A tryptophan stands out on this face of the target, a bacterial DNA alkylation repair protein, lying between a stretch of aliphatic side chains and a cluster of aromatic and basic ones. The binder is a helical miniprotein of 67 residues.

Target sequence: MAKTYYNLSKDDLGGLIKSRFNEERLLALVILINQYQKASDNDKKFFYEFYIDNIKYVNNWNLVDASAHYIIGAYLWDKDKEYLFKLAKSENLWERRIAMVATWYFIRKNELNLTFKIAQLLLNDKHDLIHKAVGWMLCEAGKKDEKQLIDFLNQHISQMPRTTLRYAIERFPKETRRHYILKN

Starting binder sequence: SMEAVKEFVRENFPIMERIAEESKHDKEMAKEMVEELIKVVRLLTAESEELRKLSRENERLLREIVA

Structure prediction before any mutation:
């Protein structure tokens, strides 16, 4: 079964995404990204729907980080964002991480508002992998507009998990990082 | 076929390289991502000596991204 991956049909992709092996699920997502990017606008909907129908199998940080911005972020760029907010509020850790990482697509296109909105929703999350994803995306947003990152930090510093803060300010000079750490 | 596998790798390996590069925000997570991507490359190339040579080169390239 594993040795025929290179001839997969769309039906075979369904079997691959459901595999008990993480690397087979990762392979499925790599194939999906390639097909999504090659697809017409009309066909992109099919690959997006495949992702959301199988979202329960996107159940590890490496699977999320490889795919969320390429599928969810890309598809929803010019559409209603309600689904992202639904994911951010999910009881499922991976769905919450998907919501945060999907906003990276928006950051790359210089639209930062969604990132800060999702980051604020997730600021009180208890899971370390959400702390890291929030901090990571805040850092990426800061690369595009440092002032907006600084404004977000000043507004939320007392509520921000230590790991989130550390990730968000990684690119700041050492003395500036020390300043924010002391205020947290 | 051999040629079908080579074409598939050619189309999908650049995506794997991009994923590896994008993981560099956290050094330990980047190393773990590359090891998962290496497992993917090995899945695609297990069938022949020529493909194993391609696999070893792709693995080297992925590791260089996070070195």
């Amino acid at each position: 079964m594993a040795k025929t991956y290179y001839n997969l049909s769309k039906d075979d992709l369904g079997g691959l995404i459901k595999s008990r092996f993480n690397e087979e699920r990762l392979l499925a997502l790599v194939i999906l990204i390639n097909q999504y990017q090659k697809a017409s606008d009309n066909d992109k909907k099919f690959f997006y729907e495949f992702y959301i129908d199988n979202i329960k199998y996107v159940n590890n940080w490496n699977l999320v980080d490889a795919s969320a911005h390429y599928i969810i972020g890309a598809y929803l760029w010019d559409k209603d964002k309600e689904y992202l907010f639904k994911l951010a509020k999910s009881e499922n850790l991976w769905e919450r991480r998907i919501a945060m990482v999907a906003t990276w697509y928006f950051i790359r296109k210089n639209e930062l508002n969604l990132t800060f909105k999702i980051a604020q929703l997730l600021l009180n999350d208890k899971h370390d992998l959400i702390h890291k994803a929030v901090g990571w995306m805040l850092c990426e947003a800061g690369k595009k507009d440092e002032k907006q990152l600084i404004d977000f930090l000043n507004q939320h510093i007392s509520q921000m998990p230590r790991t989130t803060l550390r990730y968000a300010i990684e690119r700041f000079p050492k003395e500036t990082r020390r300043h924010y750490i002391l205020k947290n | 076929s051999m040629e079908a596998v080579k074409e598939f790798v050619r189309e999908n390996f650049p995506i794997m390289e991009r994923i590896a590069e994008e993981s560099k925000h956290d050094k330990e997570m980047a190393k773990e991502m590359v090891e998962e991507l290496i497992k993917v490359v090995r899945l695609l190339t297990a069938e022949s000596e020529e493909l194993r040579k391609l696999s070893r080169e792709n693995e080297r390239l992925l590791r260089e991204i996070v070195a």

That tryptophan is the target's W61, and it meets the binder's second helix. All structures here are computed, as is every verdict on whether binding rises, falls or holds; nothing is measured. Substitutions are always in the binder, and each design is compared with its parent, the best design so far.

## Design 1: position 47

Problem: Binder E47 sits in a loop, with no steady target contact. Is E47Y predicted to help, hurt or be neutral?

Solution: It hurts in the prediction, and the parent stays. Y47 finds no lasting partner either. Binder F8 loses target Y6, while binder E36 gains contacts with target N22, E23 and L26. These shifts do not clearly explain the decline.

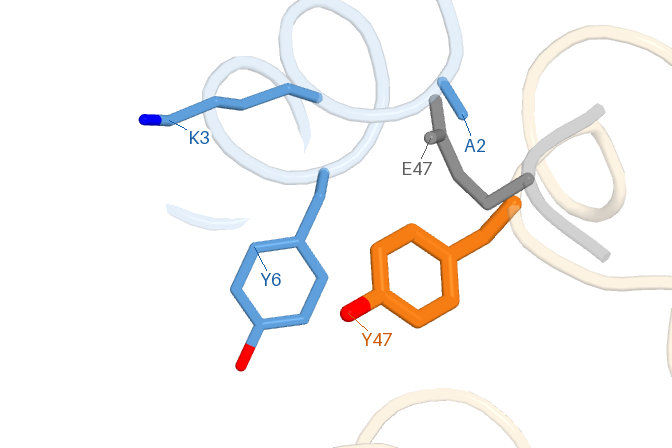
E47Y is shown near target A2, K3 and Y6, with the old side chain gray, the new one orange and target residues blue. Here and below, any dashes link polar atoms that lie close in one sampled model; the description keeps to bonds found in a majority of the models.

## Design 2: positions 22 and 39

Problem: E22, in binder helix 1, hydrogen-bonds to target H69 and Y70, rests against Y70 and W104, and forms a salt bridge with R108. K39, in helix 2, leans on target E23. Does E22L with K39V give better predicted affinity than the parent has?

Solution: No, far poorer predicted affinity, with no reliable pose. The parent is kept. Leucine can supply neither the hydrogen bonds nor the charge of glutamate, a likely cause, though K39V may contribute.

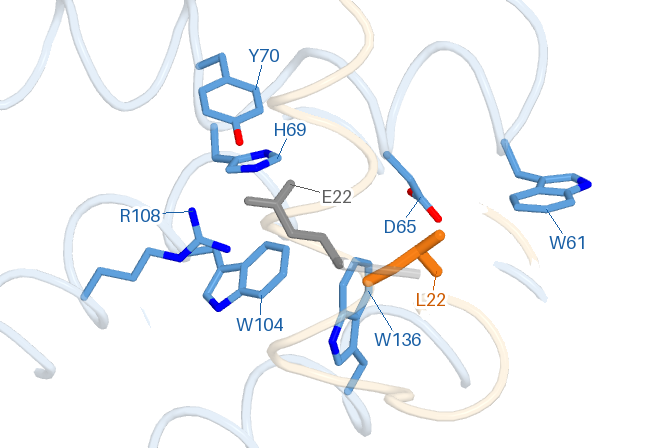
E22L is laid onto the parent's pose near target H69, Y70, W104 and R108.

## Design 3: positions 22, 25 and 26

Problem: Just past E22 and its polar network, binder loop residue H25 lies against target W136, and D26 hydrogen-bonds to target Y167. What is the net predicted effect of E22Y, H25M and D26I?

Solution: A large net loss in predicted binding, so the parent stands. The binder cannot be placed with confidence. Removing both carboxylates probably strips this end of its polar attachments, but the individual costs are unknown.

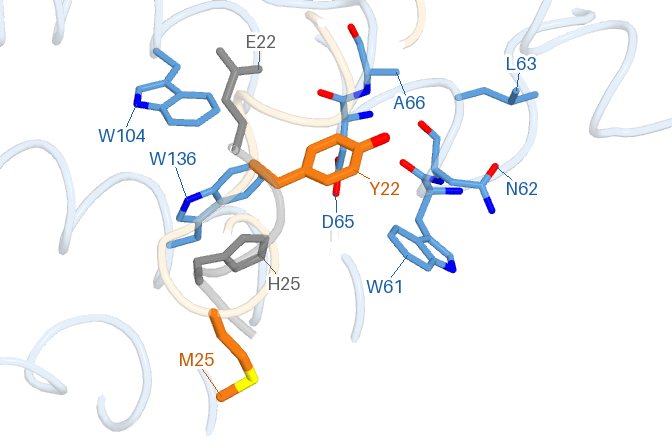
E22Y and H25M are overlaid on the parent's pose near target W61, D65, W104 and W136.

## Design 4: positions 5 and 49

Problem: Binder V5, in helix 1, touches target Y6. E49, at the start of helix 3, has no steady target contact. How does V5A with E49P rate in the prediction?

Solution: It helps predicted binding and becomes the parent. Neither new residue holds a steady contact in this model, so the interface offers no explanation. Proline often suits a helix's first turn and alanine favors helices, so the benefit may lie in the binder's fold.

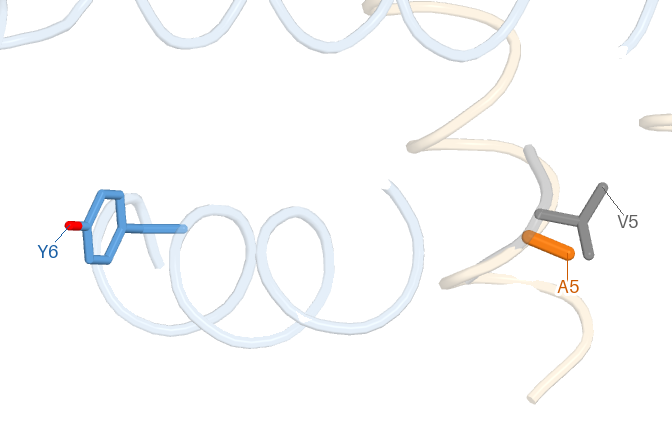
V5A is shown beside target Y6.

## Design 5: positions 8 and 37

Problem: Binder F8, in helix 1, nestles against target Y5 and I31, and L37, in helix 2, against target L26. Does F8Q with L37R improve predicted affinity?

Solution: No, predicted affinity is much poorer, and no convincing pose emerges. The parent is unchanged. Both substitutions put polar groups against nonpolar surface, where they would probably shed water without finding partners.

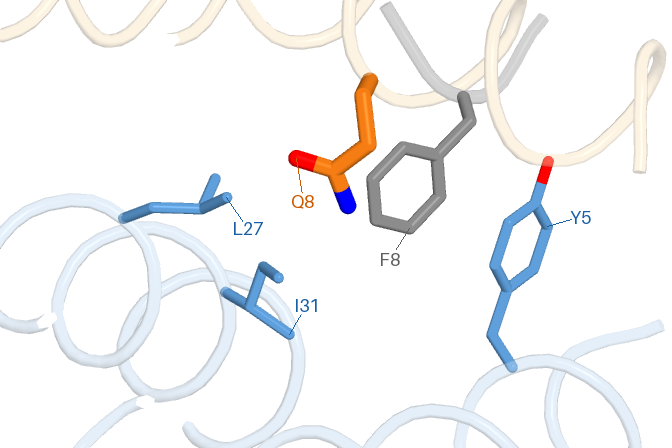
F8Q is superimposed on the parent's pose near target Y5, L27 and I31.

## Design 6: position 12

Problem: N12, in binder helix 1, rests on target V30. What is the net effect of N12L on predicted binding?

Solution: A net gain in predicted binding, and N12L is carried forward. L12 keeps target V30 and also reaches I31 and N34, while binder E11 settles against N34. A nonpolar side chain of similar size probably covers this valine and isoleucine surface better than an amide does.

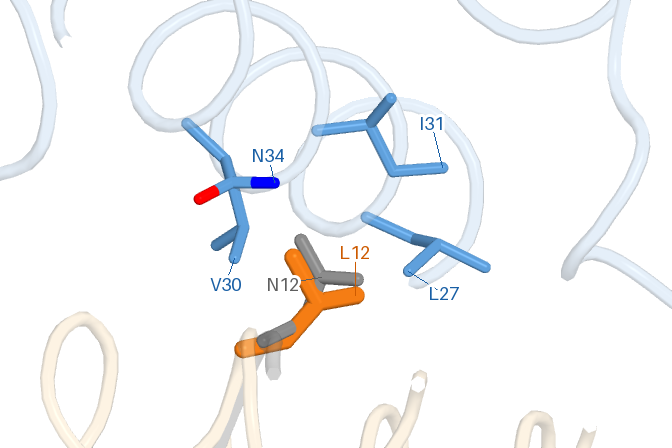
N12L is shown with target L27, V30, I31 and N34.

## Design 7: positions 15, 22 and 43

Problem: Binder I15, in helix 1, contacts target V30, I33 and N34. E22 pairs with target R108, and L43, in helix 2, lies along target E23, E24 and L27. Are I15V, E22R and L43F together predicted to help, hurt or be neutral?

Solution: They hurt badly in the prediction, leaving no dependable pose, and are dropped. Arginine at 22 would face the like charge of target R108. That is a plausible cause, although the size changes at 15 and 43 could matter too.

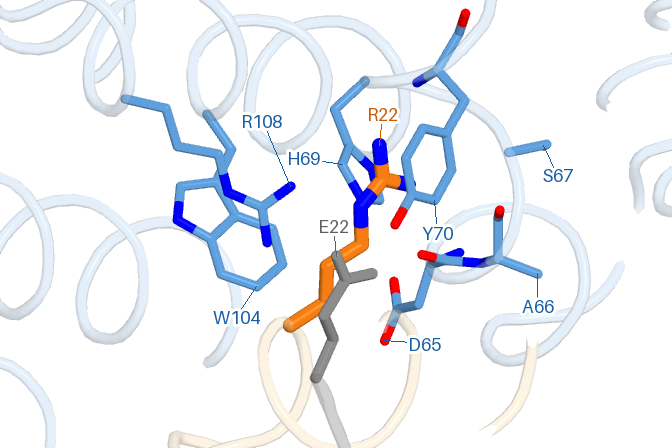
E22R is laid onto the parent's pose near target H69, Y70, W104 and R108.

## Design 8: positions 4, 22 and 40

Problem: Binder A4, in helix 1, touches target Y6, E22 holds its salt bridge, and V40, in helix 2, fits against target E23, L26 and L27. Do A4K, E22K and V40T give better predicted affinity?

Solution: No, far poorer predicted affinity, without a trustworthy pose. The parent remains. Lysine again reverses the charge facing target R108, and threonine brings a hydroxyl to a leucine patch. Either could be costly, and A4K cannot be judged separately.

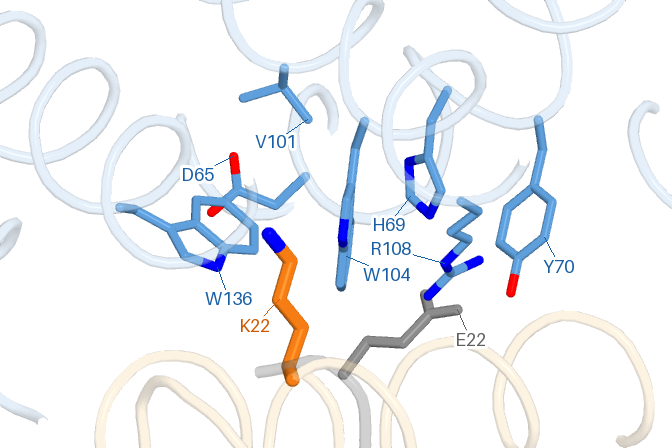
E22K is overlaid on the parent's pose near target D65, H69, Y70, W104 and R108.

## Design 9: positions 14, 47 and 55

Problem: Binder P14, in helix 1, and S55, in helix 3, make no steady target contact. Loop residue E47 grazes target A2, K3 and T4. What is the net predicted effect of P14E, E47S and S55G?

Solution: A net gain in predicted binding, making this the new parent. S47 only brushes target A2 and T4, and E14 and G55 have no lasting contacts. Binder R18 loses a hydrogen bond to target Y70 but is no longer close to the like-charged R108, and binder E11 stops packing against target N34. Removing a mid-helix proline may also steady helix 1, but no single substitution can be credited.

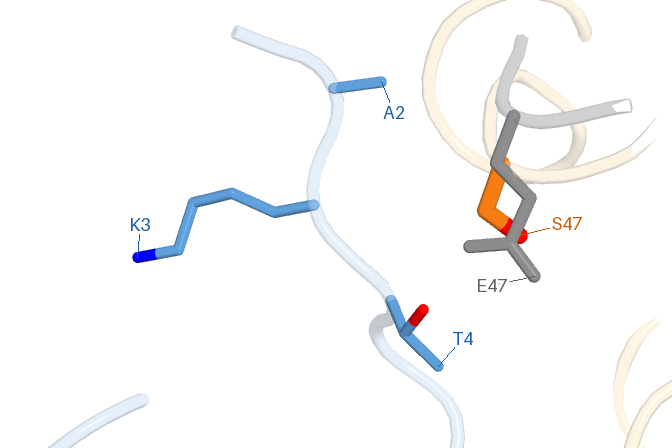
E47S is shown near target A2, K3 and T4.

## Design 10: position 15

Problem: Binder I15 sits against target V30, I33 and N34. How does I15Y rate in the prediction?

Solution: It is neutral for predicted binding, and I15 is retained. Y15 keeps target I33 and N34 and trades V30 for Q37. Elsewhere, binder E36 gains contacts and L37 loses target L26. The ring seems to find room, exchanging contacts without overall benefit.

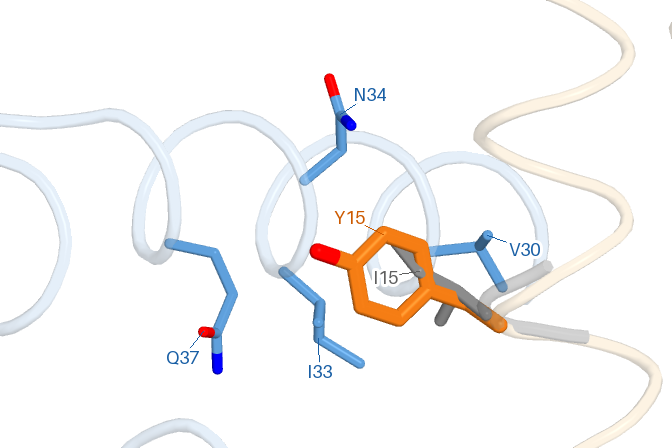
I15Y is shown with target V30, I33, N34 and Q37.

## Design 11: positions 8, 22 and 33

Problem: Binder F8 contacts target Y5, Y6 and I31, and E22 engages target H69, Y70, W104 and R108. M33, in helix 2, lies on target W61 and N62. Do F8Y, E22Q and M33E improve predicted affinity?

Solution: No, predicted affinity is far poorer, and the parent is kept. Y8 touches target Y6 and hydrogen-bonds to its backbone, but leaves Y5 and I31. Q22 keeps target H69 and W104 and bonds to the D65 backbone, but loses Y70 and the salt bridge. E33 retains only target W61. The new hydrogen bonds apparently cannot make up for the lost packing and charge pairing.

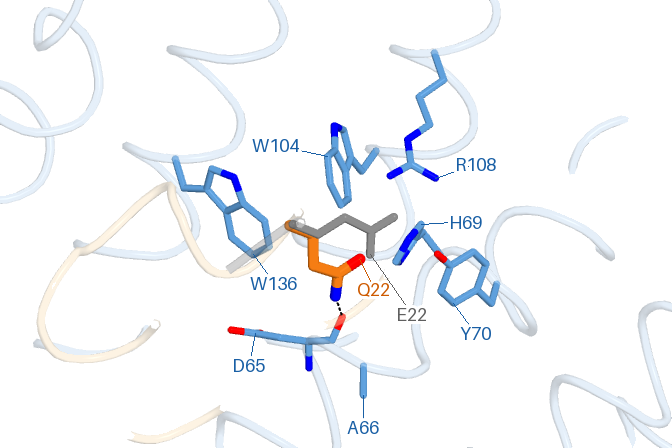
E22Q is shown with target D65, H69, Y70, W104 and R108.

## Design 12: positions 15, 26 and 37

Problem: Binder I15 covers target V30, I33 and N34, D26 touches and hydrogen-bonds to target Y167, and L37 meets target L26. What is the net predicted effect of I15R, D26W and L37N?

Solution: A large net loss in predicted binding, with no credible pose, so the parent stays. Positions 15 and 37 turn polar opposite nonpolar surface, while a bulky ring replaces a small hydrogen-bond acceptor at 26. Any of these may be responsible.

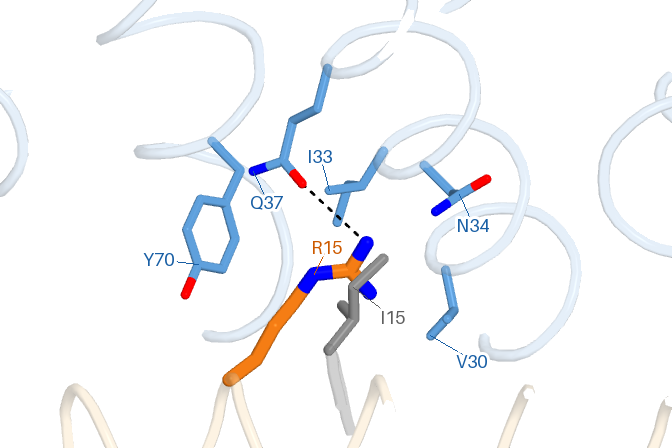
I15R is superimposed on the parent's pose near target V30, I33, N34 and Q37.

## Design 13: positions 18 and 22

Problem: R18, in binder helix 1, only skims target Q37 and Y70, while E22 bonds to target H69, Y70 and R108. Is R18D with E22D predicted to help, hurt or be neutral?

Solution: The pair is neutral in the prediction and is not adopted. D18 barely reaches target Y70. D22 stops packing against Y70 but preserves the hydrogen bonds, the salt bridge and the contact with target W104. This suggests that the carboxylate matters more than side-chain length.

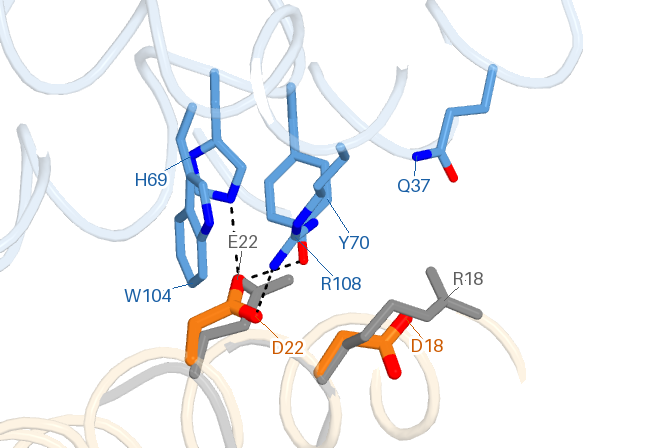
E22D and R18D are shown with target Q37, H69, Y70, W104 and R108.

## Design 14: position 5

Problem: In the current parent, binder A5 touches target Y6. Does A5W give better predicted affinity?

Solution: No, about equal predicted affinity, and A5 stays. W5 makes no steady target contact, while binder L44 picks up target L27. With alanine and tryptophan faring alike, this position probably contributes little directly.

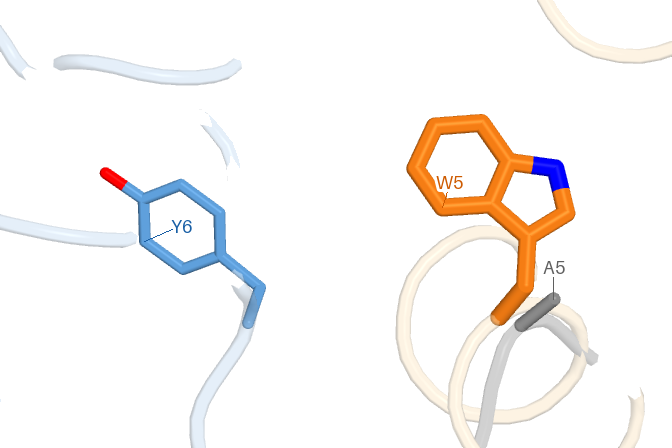
A5W is shown beside target Y6.

## Design 15: positions 11, 12 and 26

Problem: E11, in binder helix 1, hydrogen-bonds to target N34 and forms a salt bridge with K38. L12 covers target V30, I31 and N34, and D26 bonds to target Y167. What is the net predicted effect of E11S, L12R and D26S?

Solution: A net loss in predicted binding, so the parent stands. S11 keeps the hydrogen bond but not the salt bridge. R12 bonds to target N34, leaves I31 and brings positive charge near K38, while S26 lets go of target Y167. Trading attraction for repulsion at K38 probably accounts for part of the loss.

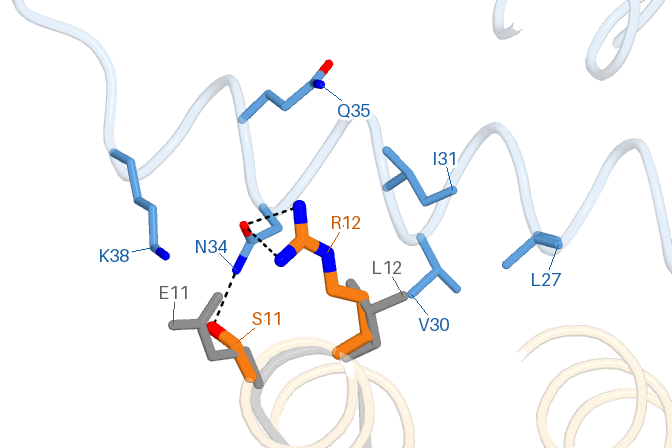
L12R and E11S are shown with target V30, I31, N34 and K38.

## Design 16: position 47

Problem: Binder S47 lightly brushes target A2 and T4. How does S47D rate in the prediction?

Solution: It is neutral for predicted binding, and S47 is kept. D47 has no steady target contact, suggesting that serine's glancing ones are worth little.

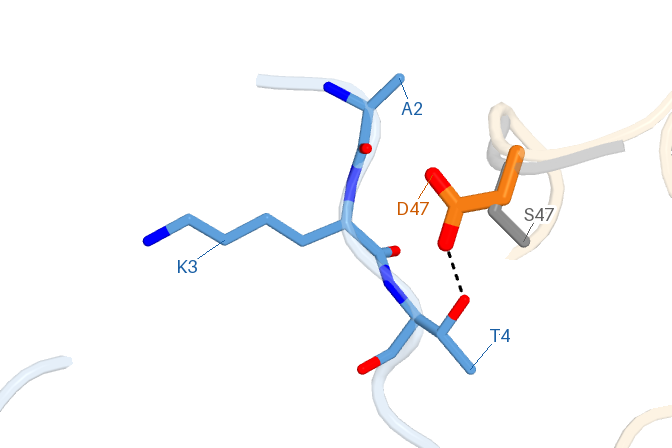
S47D is shown near target A2, K3 and T4.

## Design 17: positions 8, 25 and 39

Problem: Binder F8 lies against target Y5, Y6 and I31, H25 against target W136, and K39 against target E23. Do F8V, H25Q and K39E improve predicted affinity?

Solution: No, predicted affinity falls sharply, and the pose is uncertain. The parent remains. Valine is probably too short to replace the phenyl ring, glutamine gives up a ring beside target W136, and glutamate would face the like-charged target E23. Their effects cannot be separated.

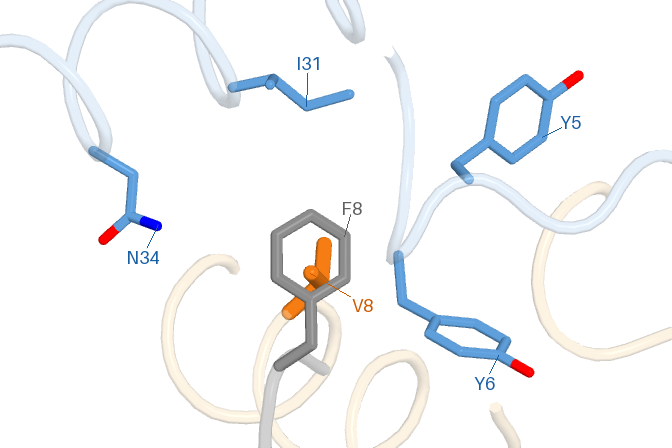
F8V is laid onto the parent's pose near target Y5, Y6, I31 and N34.

## Design 18: positions 12, 22 and 40

Problem: Binder L12 contacts target V30, I31 and N34, E22 holds its polar network, and V40 meets target E23, L26 and L27. What is the net predicted effect of L12Y, E22D and V40M?

Solution: A net loss in predicted binding, and the parent is kept. Y12 retains leucine's partners and adds a hydrogen bond to target N34, and D22 preserves the polar network. M40 trades target E23 for V30, while binder M16 loses V30 and L37 loses target L26. Since E22D is tolerated in design 13, crowding by the larger residues at 12 and 40 seems the likelier cause.

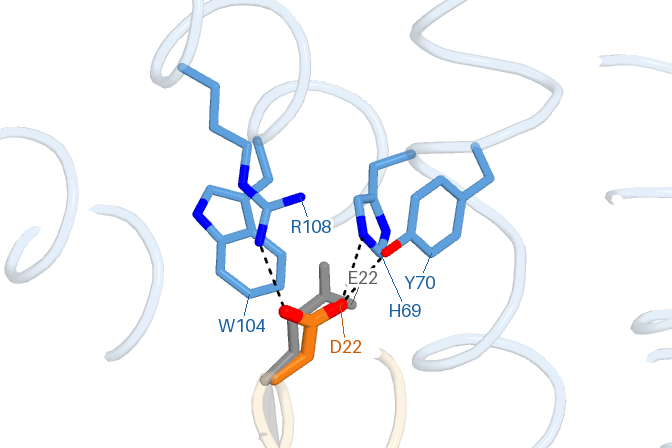
E22D is shown with target H69, Y70, W104 and R108.

## What the target wants

The best overall is design 9, which carries V5A, N12L, P14E, E47S, E49P and S55G and is predicted to bind far better than the starting binder.

Final binder sequence: SMEAAKEFVRELFEIMERIAEESKHDKEMAKEMVEELIKVVRLLTASSPELRKLGRENERLLREIVA

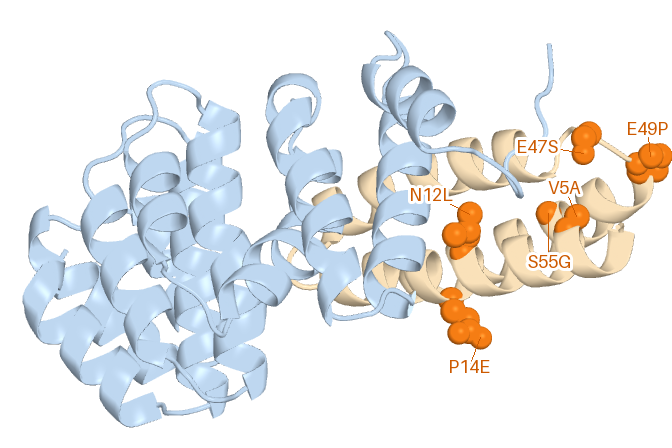
The whole final complex is shown with the target pale blue, the binder pale orange and side chains that differ from the start as orange spheres.

The predictions favor a carboxylate at binder position 22, facing target H69, Y70 and R108. Glutamate serves, and aspartate appears tolerated. Every design with a neutral or positive residue there fares far worse, although each carries other substitutions too. The models also favor keeping binder E11 opposite target K38, and binder H25 and D26 beside target W136 and Y167.

Along the target's nonpolar stretch of L26, L27, V30, I31 and I33, the predictions favor hydrophobic binder residues: phenylalanine at 8, leucine at 12 and 37, isoleucine or tyrosine at 15, and valine at 40. N12L is the only gain traced to a single substitution. Binder M29, E32 and M33 cover target W61, though none is tested alone.

Binder position 5 is permissive, and 47 accepts serine or aspartate, while tyrosine there fares worse than glutamate. The predictions argue against positive charge near target R108 or K38, polar groups on the nonpolar stretch, and added bulk at 12 and 40 together.